# Shaping a minibinder against a VOC family protein

The target is a VOC family protein from Planctomycetota, or possibly one domain of it. Its binding site spans a helix, strands rich in acidic residues and neighboring loops, which a 93-residue minibinder meets mainly with two helices.

Target sequence: MATPLESSELPPVDPHSPLDVIHHVAIAVSNVAKAVDWYMKHFRCDIEYQDETWALLEFGNTRLALVIPDQHPPHIGFIHPQAEAFGELKVHRDGTRSCYVADPAGNAVEVLAPIGT

Starting binder: NNSRNLSPQDRIYVESLIRRSERFIRDAGRYPSLELFRKKVKNHISVVRGRGLPQVAAAVRRAESLLANPESSQEEIVGALRVLLRRLRRLLQ

Computed backbone of the complex, before any changes:
Amino acid sequence: MATPLESSELPPVDPHSPLDVIHHVAIAVSNVAKAVDWYMKHFRCDIEYQDETWALLEFGNTRLALVIPDQHPPHIGFIHPQAEAFGELKVHRDGTRSCYVADPAGNAVEVLAPIGT
Amino acid sequence: NNSRNLSPQDRIYVESLIRRSERFIRDAGRYPSLELFRKKVKNHISVVRGRGLPQVAAAVRRAESLLANPESSQEEIVGALRVLLRRLRRLLQ
């Protein structure tokens, strides 16, 4: 469950750093295999990962995650250089490290450590 | 190895698997660590297995065996990817 964070609890943005990256958008689907088939039939994308509860499709500018919502909440994933400031990071099966928080409106936000760390 | 038996959807999948296999081979020396490379390749092999394509099953098993052995080198893993890639390409011919 995403935990709300107050903005004063986080380090300020470095105005000289490169823009941060949206790593993926996760949308809810009822059947992963069927959703993968539909997206790959109609859009040029590559399958990066798939199991029975979620999949990750690589696009030219970001990734689309297809999630079974009672297993994985729909959300947006951001790569952040100080991801651990947002919360305790969990190591996932694909090697990513991340945590979930809620933005002020209650949207689920996944904050990922930079890939390879 | 009879490509005329592939459904249109399976052809789309095979083309994607070819592209990703090519990228893993191309980029093998550019990953931050061997551990990360191995994890990403393992996920890719799992995706290939999930398509259930009998024509590549032996190549999948070879790659899985190498990835299960922590002492397998990057070069051995790339070799297994090349075998897999060759088999995938034959499915489209």

All structures and outcomes here are computed, so they are plausible predictions that no experiment has checked. Every mutation is in the binder, and each variant is built on and compared with the current lead, the best design so far.

## The target's strands and the neighboring helix

The first variant carries N43→A in helix 2, where the asparagine rests against target Y49. The prediction is essentially unchanged, and the starting design remains the lead. Alanine only grazes Y49, which suggests that this contact contributes little.

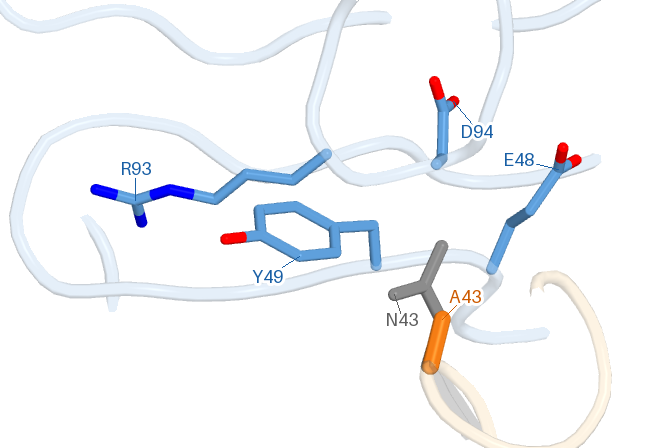
N43→A near target E48, Y49, R93 and D94, with the old side chain gray, the new one orange and target residues blue. In every panel, a dashed line is a polar contact in that particular model; only those that persist from model to model count as bonds in the text.

In helix 1, S16→T alters a serine that sits against target D46 and hydrogen bonds to both D46 and the backbone of I47. The mutation is computed to be unfavorable. Threonine touches target M40 but makes neither bond, perhaps because its extra methyl group fits poorly so near the strand.

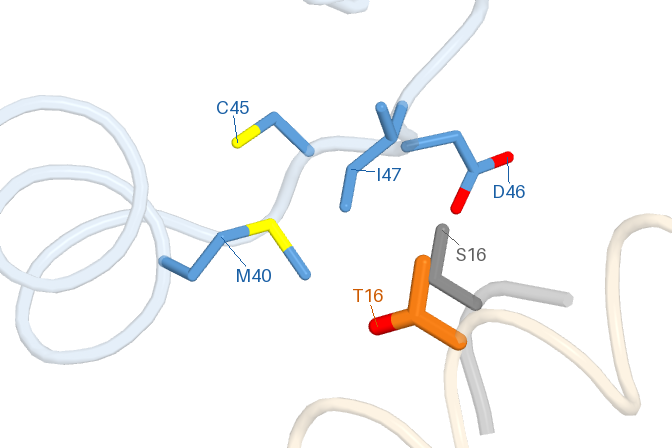
S16→T beside target M40, C45, D46 and I47.

R51→P replaces a helix 2 arginine that forms a salt bridge with target D37. This variant comes out far behind in the prediction, with no reliable placement on the target. Proline removes the charge and tends to disrupt helices, and either effect could be responsible.

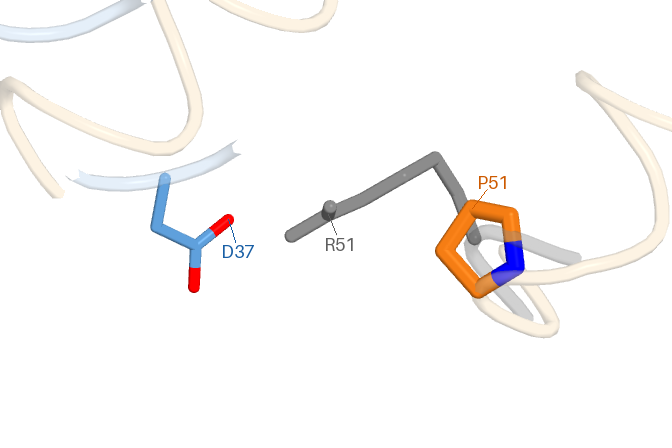
R51→P near target D37, overlaid on the lead's pose.

The next variant combines K40→R and R51→E, at positions that form salt bridges with target E48 and D37, respectively. The modelled interaction gets much weaker, and the bound arrangement is uncertain. Repulsion between the new glutamate and D37 is a plausible cause, although the two mutations cannot be judged separately.

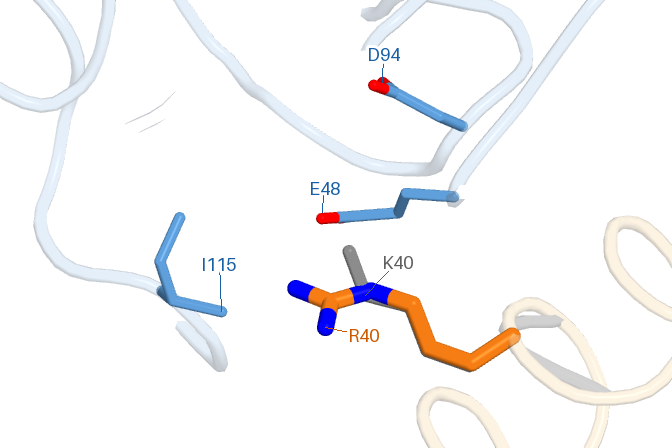
K40→R near target E48, D94 and I115, overlaid on the lead's pose.

## The target's loops and helical patch

L36→Y changes a helix 2 leucine that just brushes target I115 and G116. It comes out ahead in the prediction and becomes the current lead. Tyrosine packs against I115, so its longer, aromatic side chain probably covers surface that leucine hardly reaches. Meanwhile, binder S16 loses its bond to the backbone of target I47.

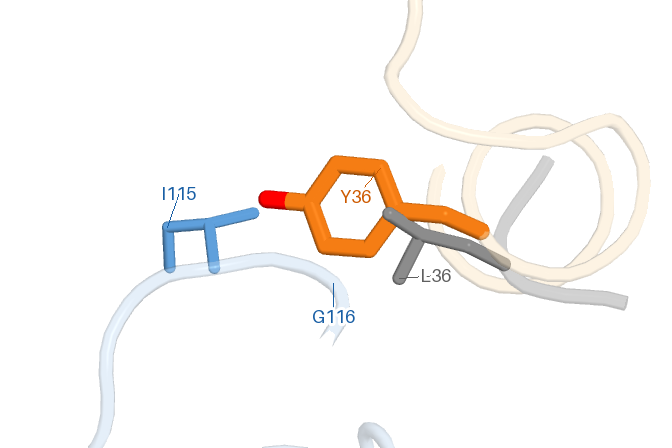
L36→Y beside target I115 and G116.

Q9→R and K39→I come together. In helix 1, Q9 hydrogen bonds to the backbone of target D37, while K39 in helix 2 skims target D94 and G95. The pair is computed to be favorable, and both mutations are carried forward. R9 finds no stable partner, I39 rests against D94, and binder S16 stops packing against target D46. These contacts do not clearly explain the gain, and neither mutation can claim it alone.

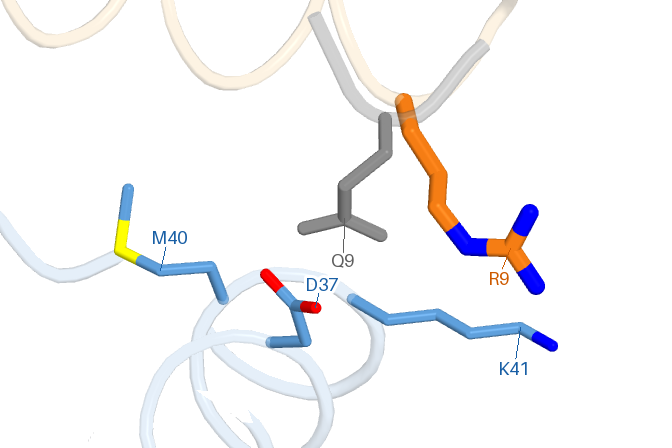
Q9→R near target D37, M40 and K41.

Y13→V shrinks a helix 1 residue that lies against target V36, M40 and I47 and hydrogen bonds to the side chain and backbone of D37. The modelled interaction weakens. Valine scarcely reaches M40, and the lost ring contacts apparently outweigh two additions: a bond from binder N43 to the backbone of target R93, and a salt bridge from binder R51 to target D37.

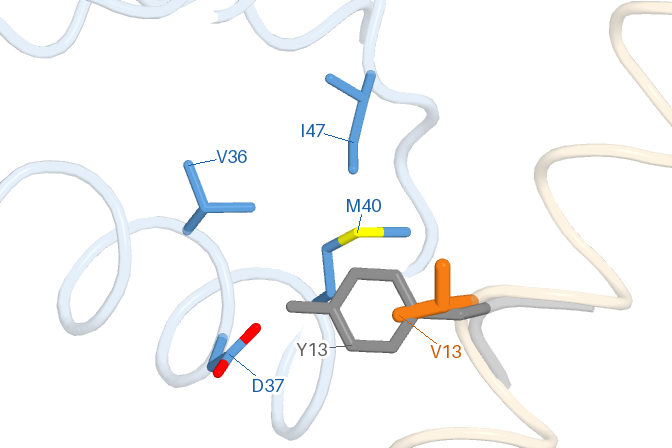
Y13→V among target V36, D37, M40 and I47.

I39→W puts a large ring where isoleucine meets target D94. The variant is neither ahead nor behind in the prediction, so I39 stays. Tryptophan contacts the same residue, and its added bulk seems to find nothing more to cover.

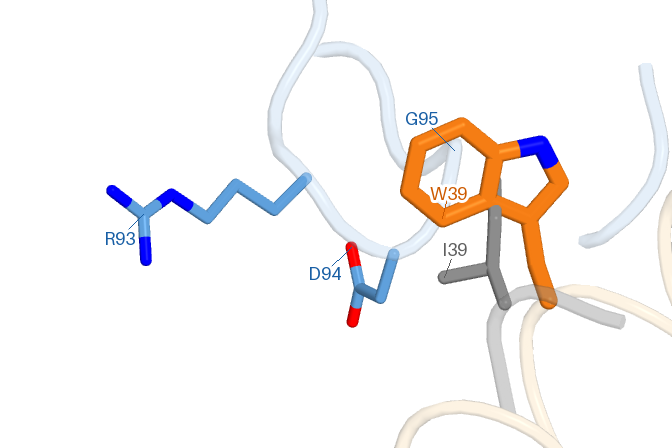
I39→W beside target R93, D94 and G95.

With Y13→I, an aliphatic side chain replaces the tyrosine that spans target V36, M40 and I47 and bonds to D37. The prediction puts this variant behind the lead. Isoleucine keeps only the M40 contact, suggesting that hydrophobicity cannot substitute for tyrosine's reach and hydroxyl group.

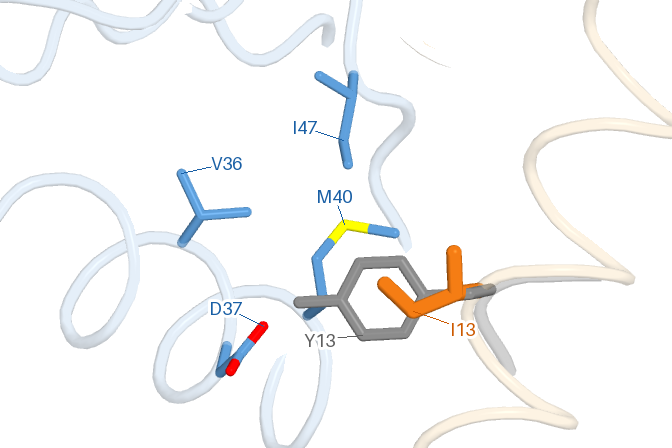
Y13→I among target V36, D37, M40 and I47.

R9→L exchanges an arginine that has no lasting contact with the target. The modelled interaction gets stronger, and this variant takes over as the current lead. Leucine settles against target D37 and K41, probably using the nonpolar portions of these charged residues as a packing surface.

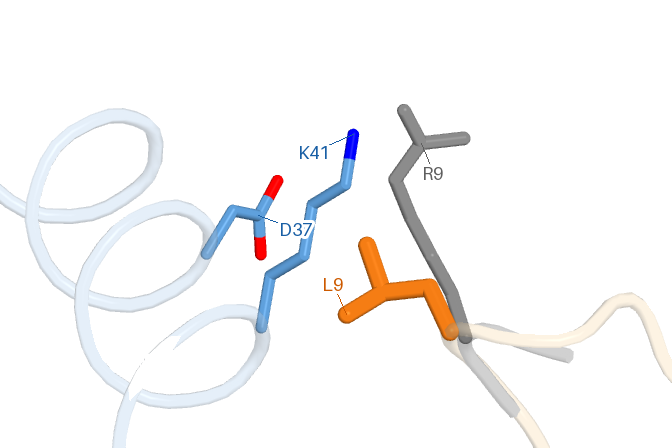
R9→L beside target D37 and K41.

Y13→W enlarges the ring that contacts target V36, M40 and I47 and hydrogen bonds to D37. The change is computed to be strongly unfavorable. Tryptophan keeps all those contacts, while binder L9 loses its packing against target K41. The larger ring may displace its neighbors, but the contacts do not explain so large a drop.

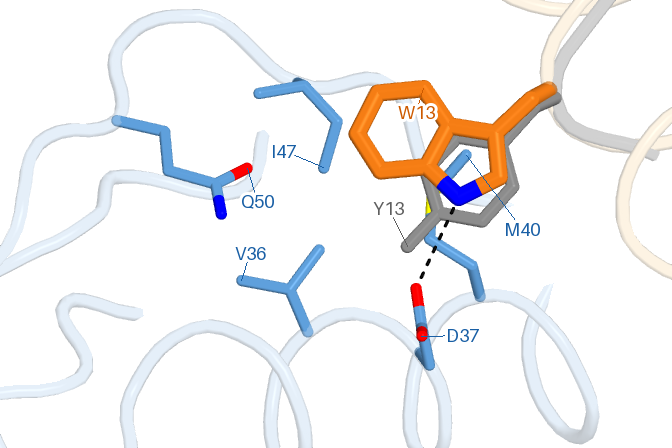
Y13→W among target V36, D37, M40, I47 and Q50.

Another variant pairs I39→M with R51→D. In the current lead, I39 only skirts target R93, D94 and G95, and R51 makes slight contact with target D37. The pair falls far behind in the prediction, and no dependable complex emerges. Aspartate may be repelled by D37 and is a poor helix former, though a contribution from methionine cannot be excluded.

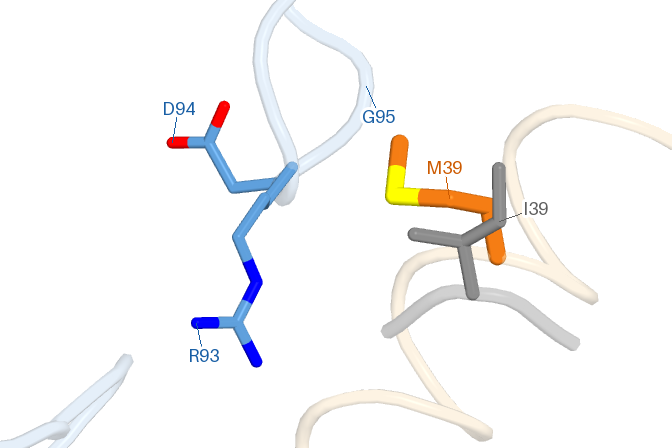
I39→M near target R93, D94 and G95.

## The acidic strands and the rim of the site

N43→A is now made on the current lead, where the asparagine still leans on target Y49. The computed effect is neutral, and N43 is retained. Alanine makes only glancing contact with target E48 and Y49, again implying that the asparagine adds little.

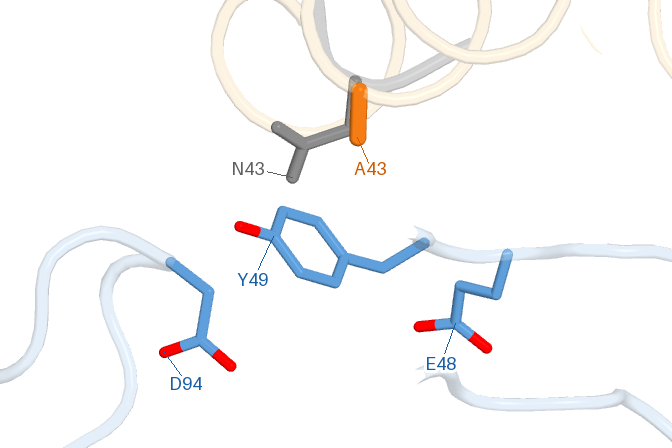
N43→A near target E48, Y49 and D94.

R20→W replaces a helix 1 arginine that lies along target D46, I47 and E48, bonds to the I47 backbone and forms a salt bridge with E58. The modelled interaction holds steady, leaving the lead as it is. Tryptophan keeps the backbone bond and packs against E48 and E58, while binder S16 regains its D46 packing and I47 backbone bond. Together these may offset the lost salt bridge.

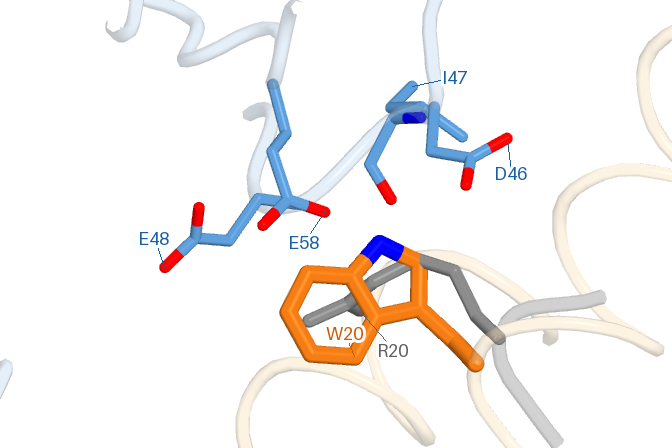
R20→W beside target D46, I47, E48 and E58.

S16→H introduces a ring where serine hydrogen bonds to target D46. This variant comes out behind in the prediction. Histidine touches target M40, D46 and I47 and bonds to D46 and the I47 backbone, but binder Y13 loses its packing on target V36, as does binder R20 on D46. A larger residue here seems to gain contacts at its neighbors' expense.

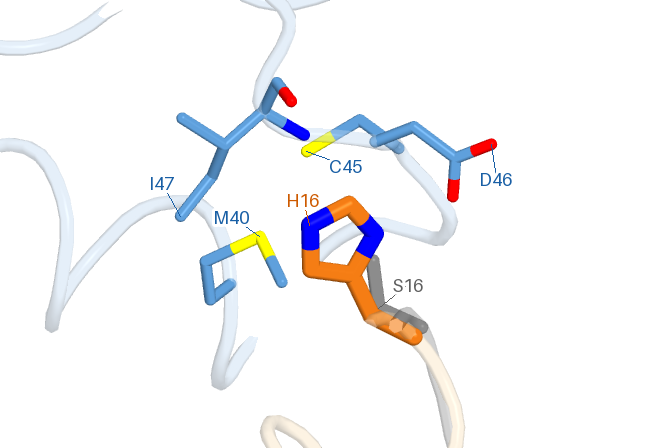
S16→H beside target M40, C45, D46 and I47.

I39→S places a small polar residue where isoleucine lightly touches target R93, D94 and G95. The prediction stays about level, and the mutation is not kept. Serine contacts D94, and binder K40 gains a salt bridge to the same residue. Position 39 appears to accept very different side chains.

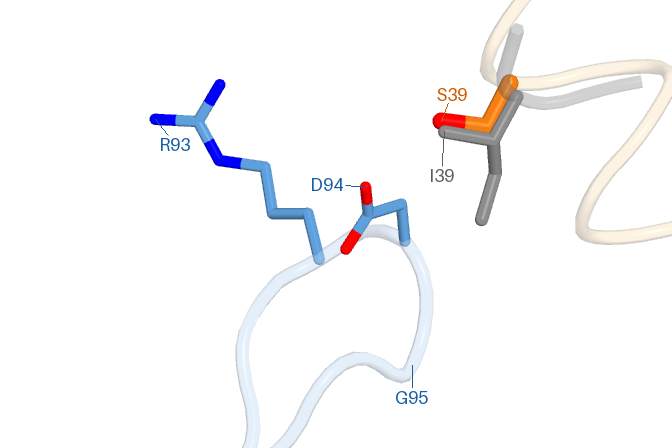
I39→S near target R93, D94 and G95.

In a binder loop, P32→L changes a proline resting on target G116. It is computed to make little difference, so proline remains. Leucine hardly reaches G116, but binder Y36 picks up contact with target G95, which may compensate.

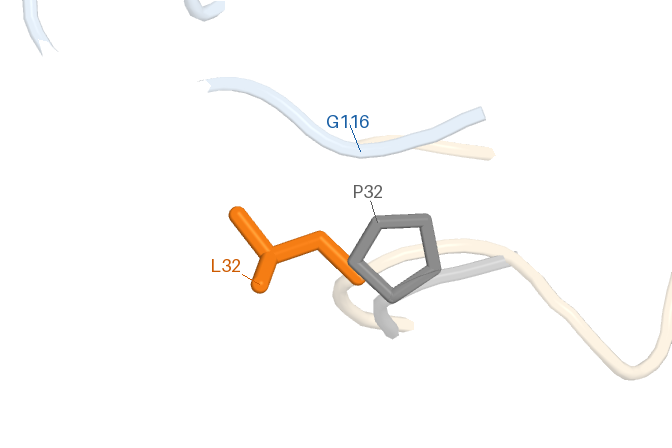
P32→L beside target G116.

S16→N swaps the hydroxyl that bonds to target D46 for a longer amide. The modelled interaction gets weaker. Asparagine keeps a bond to D46, adds one to the backbone of target C45 and touches M40, yet binder L9 loses its packing against target K41. As with threonine and histidine, extra bulk may disturb how helix 1 sits.

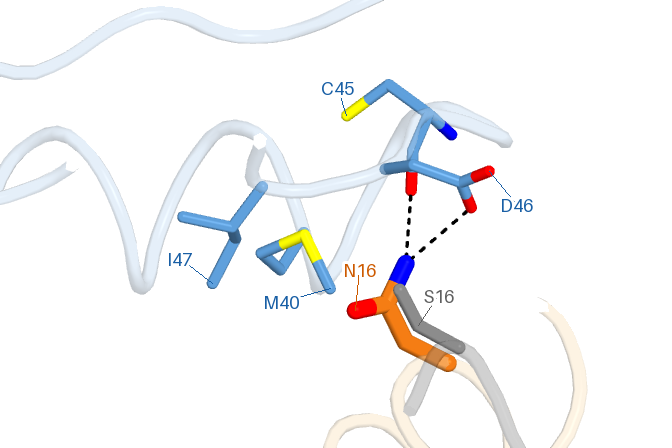
S16→N beside target M40, C45, D46 and I47.

R20→E and Y36→L together alter the arginine that contacts target D46, I47, E48 and E58 and the tyrosine that covers target I115. The combination is computed to be unfavorable. Glutamate brings negative charge close to D46 and E58, and leucine again only brushes I115 and G116. Repulsion and the loss of tyrosine packing may both contribute, in unknown shares.

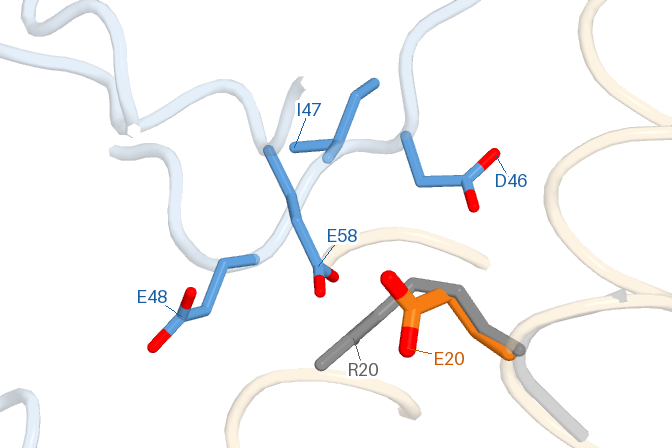
R20→E near target D46, I47, E48 and E58.

## The whole interface

The best design overall carries Q9→L (by way of arginine), L36→Y and K39→I. It comes out far ahead of the start in the prediction, and its interface is modelled with confidence.

Final binder: NNSRNLSPLDRIYVESLIRRSERFIRDAGRYPSLEYFRIKVKNHISVVRGRGLPQVAAAVRRAESLLANPESSQEEIVGALRVLLRRLRRLLQ

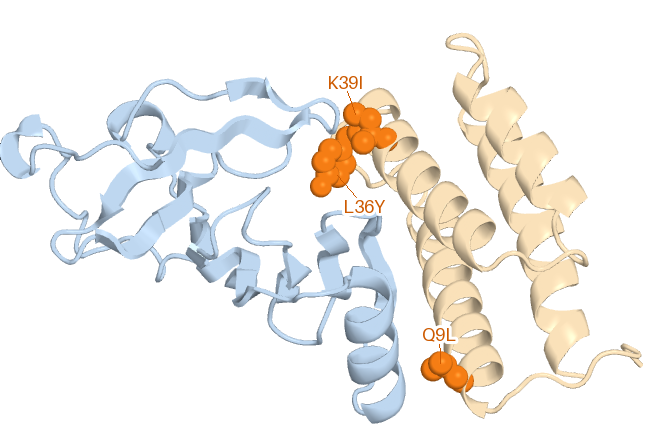
The final complex, with the target pale blue, the binder pale orange and side chains that differ from the start as orange spheres.

Along binder helix 1, the predictions favor leucine at position 9 against target D37 and K41, and tyrosine at 13, covering target V36, M40 and I47 while bonding to D37. At 16 they favor a small serine bonded to target D46. Binder R19, R20 and R23 complement the acidic patch of target D46 and E58, although tryptophan serves about as well at 20.

Along helix 2, the predictions favor tyrosine at 36 against target I115 and keeping arginine at 51 near target D37. Binder K40 pairs with target E48, and binder I12 and V47 add nonpolar contacts, but none of these is tested alone. Positions 39 and 43, like loop position 32, tolerate the single mutations tried.

The models argue against valine, isoleucine or tryptophan at 13, larger residues at 16 and proline at 51. Acidic residues at 20 and 51 also look best avoided on this negatively charged site, though that evidence comes only from paired mutations.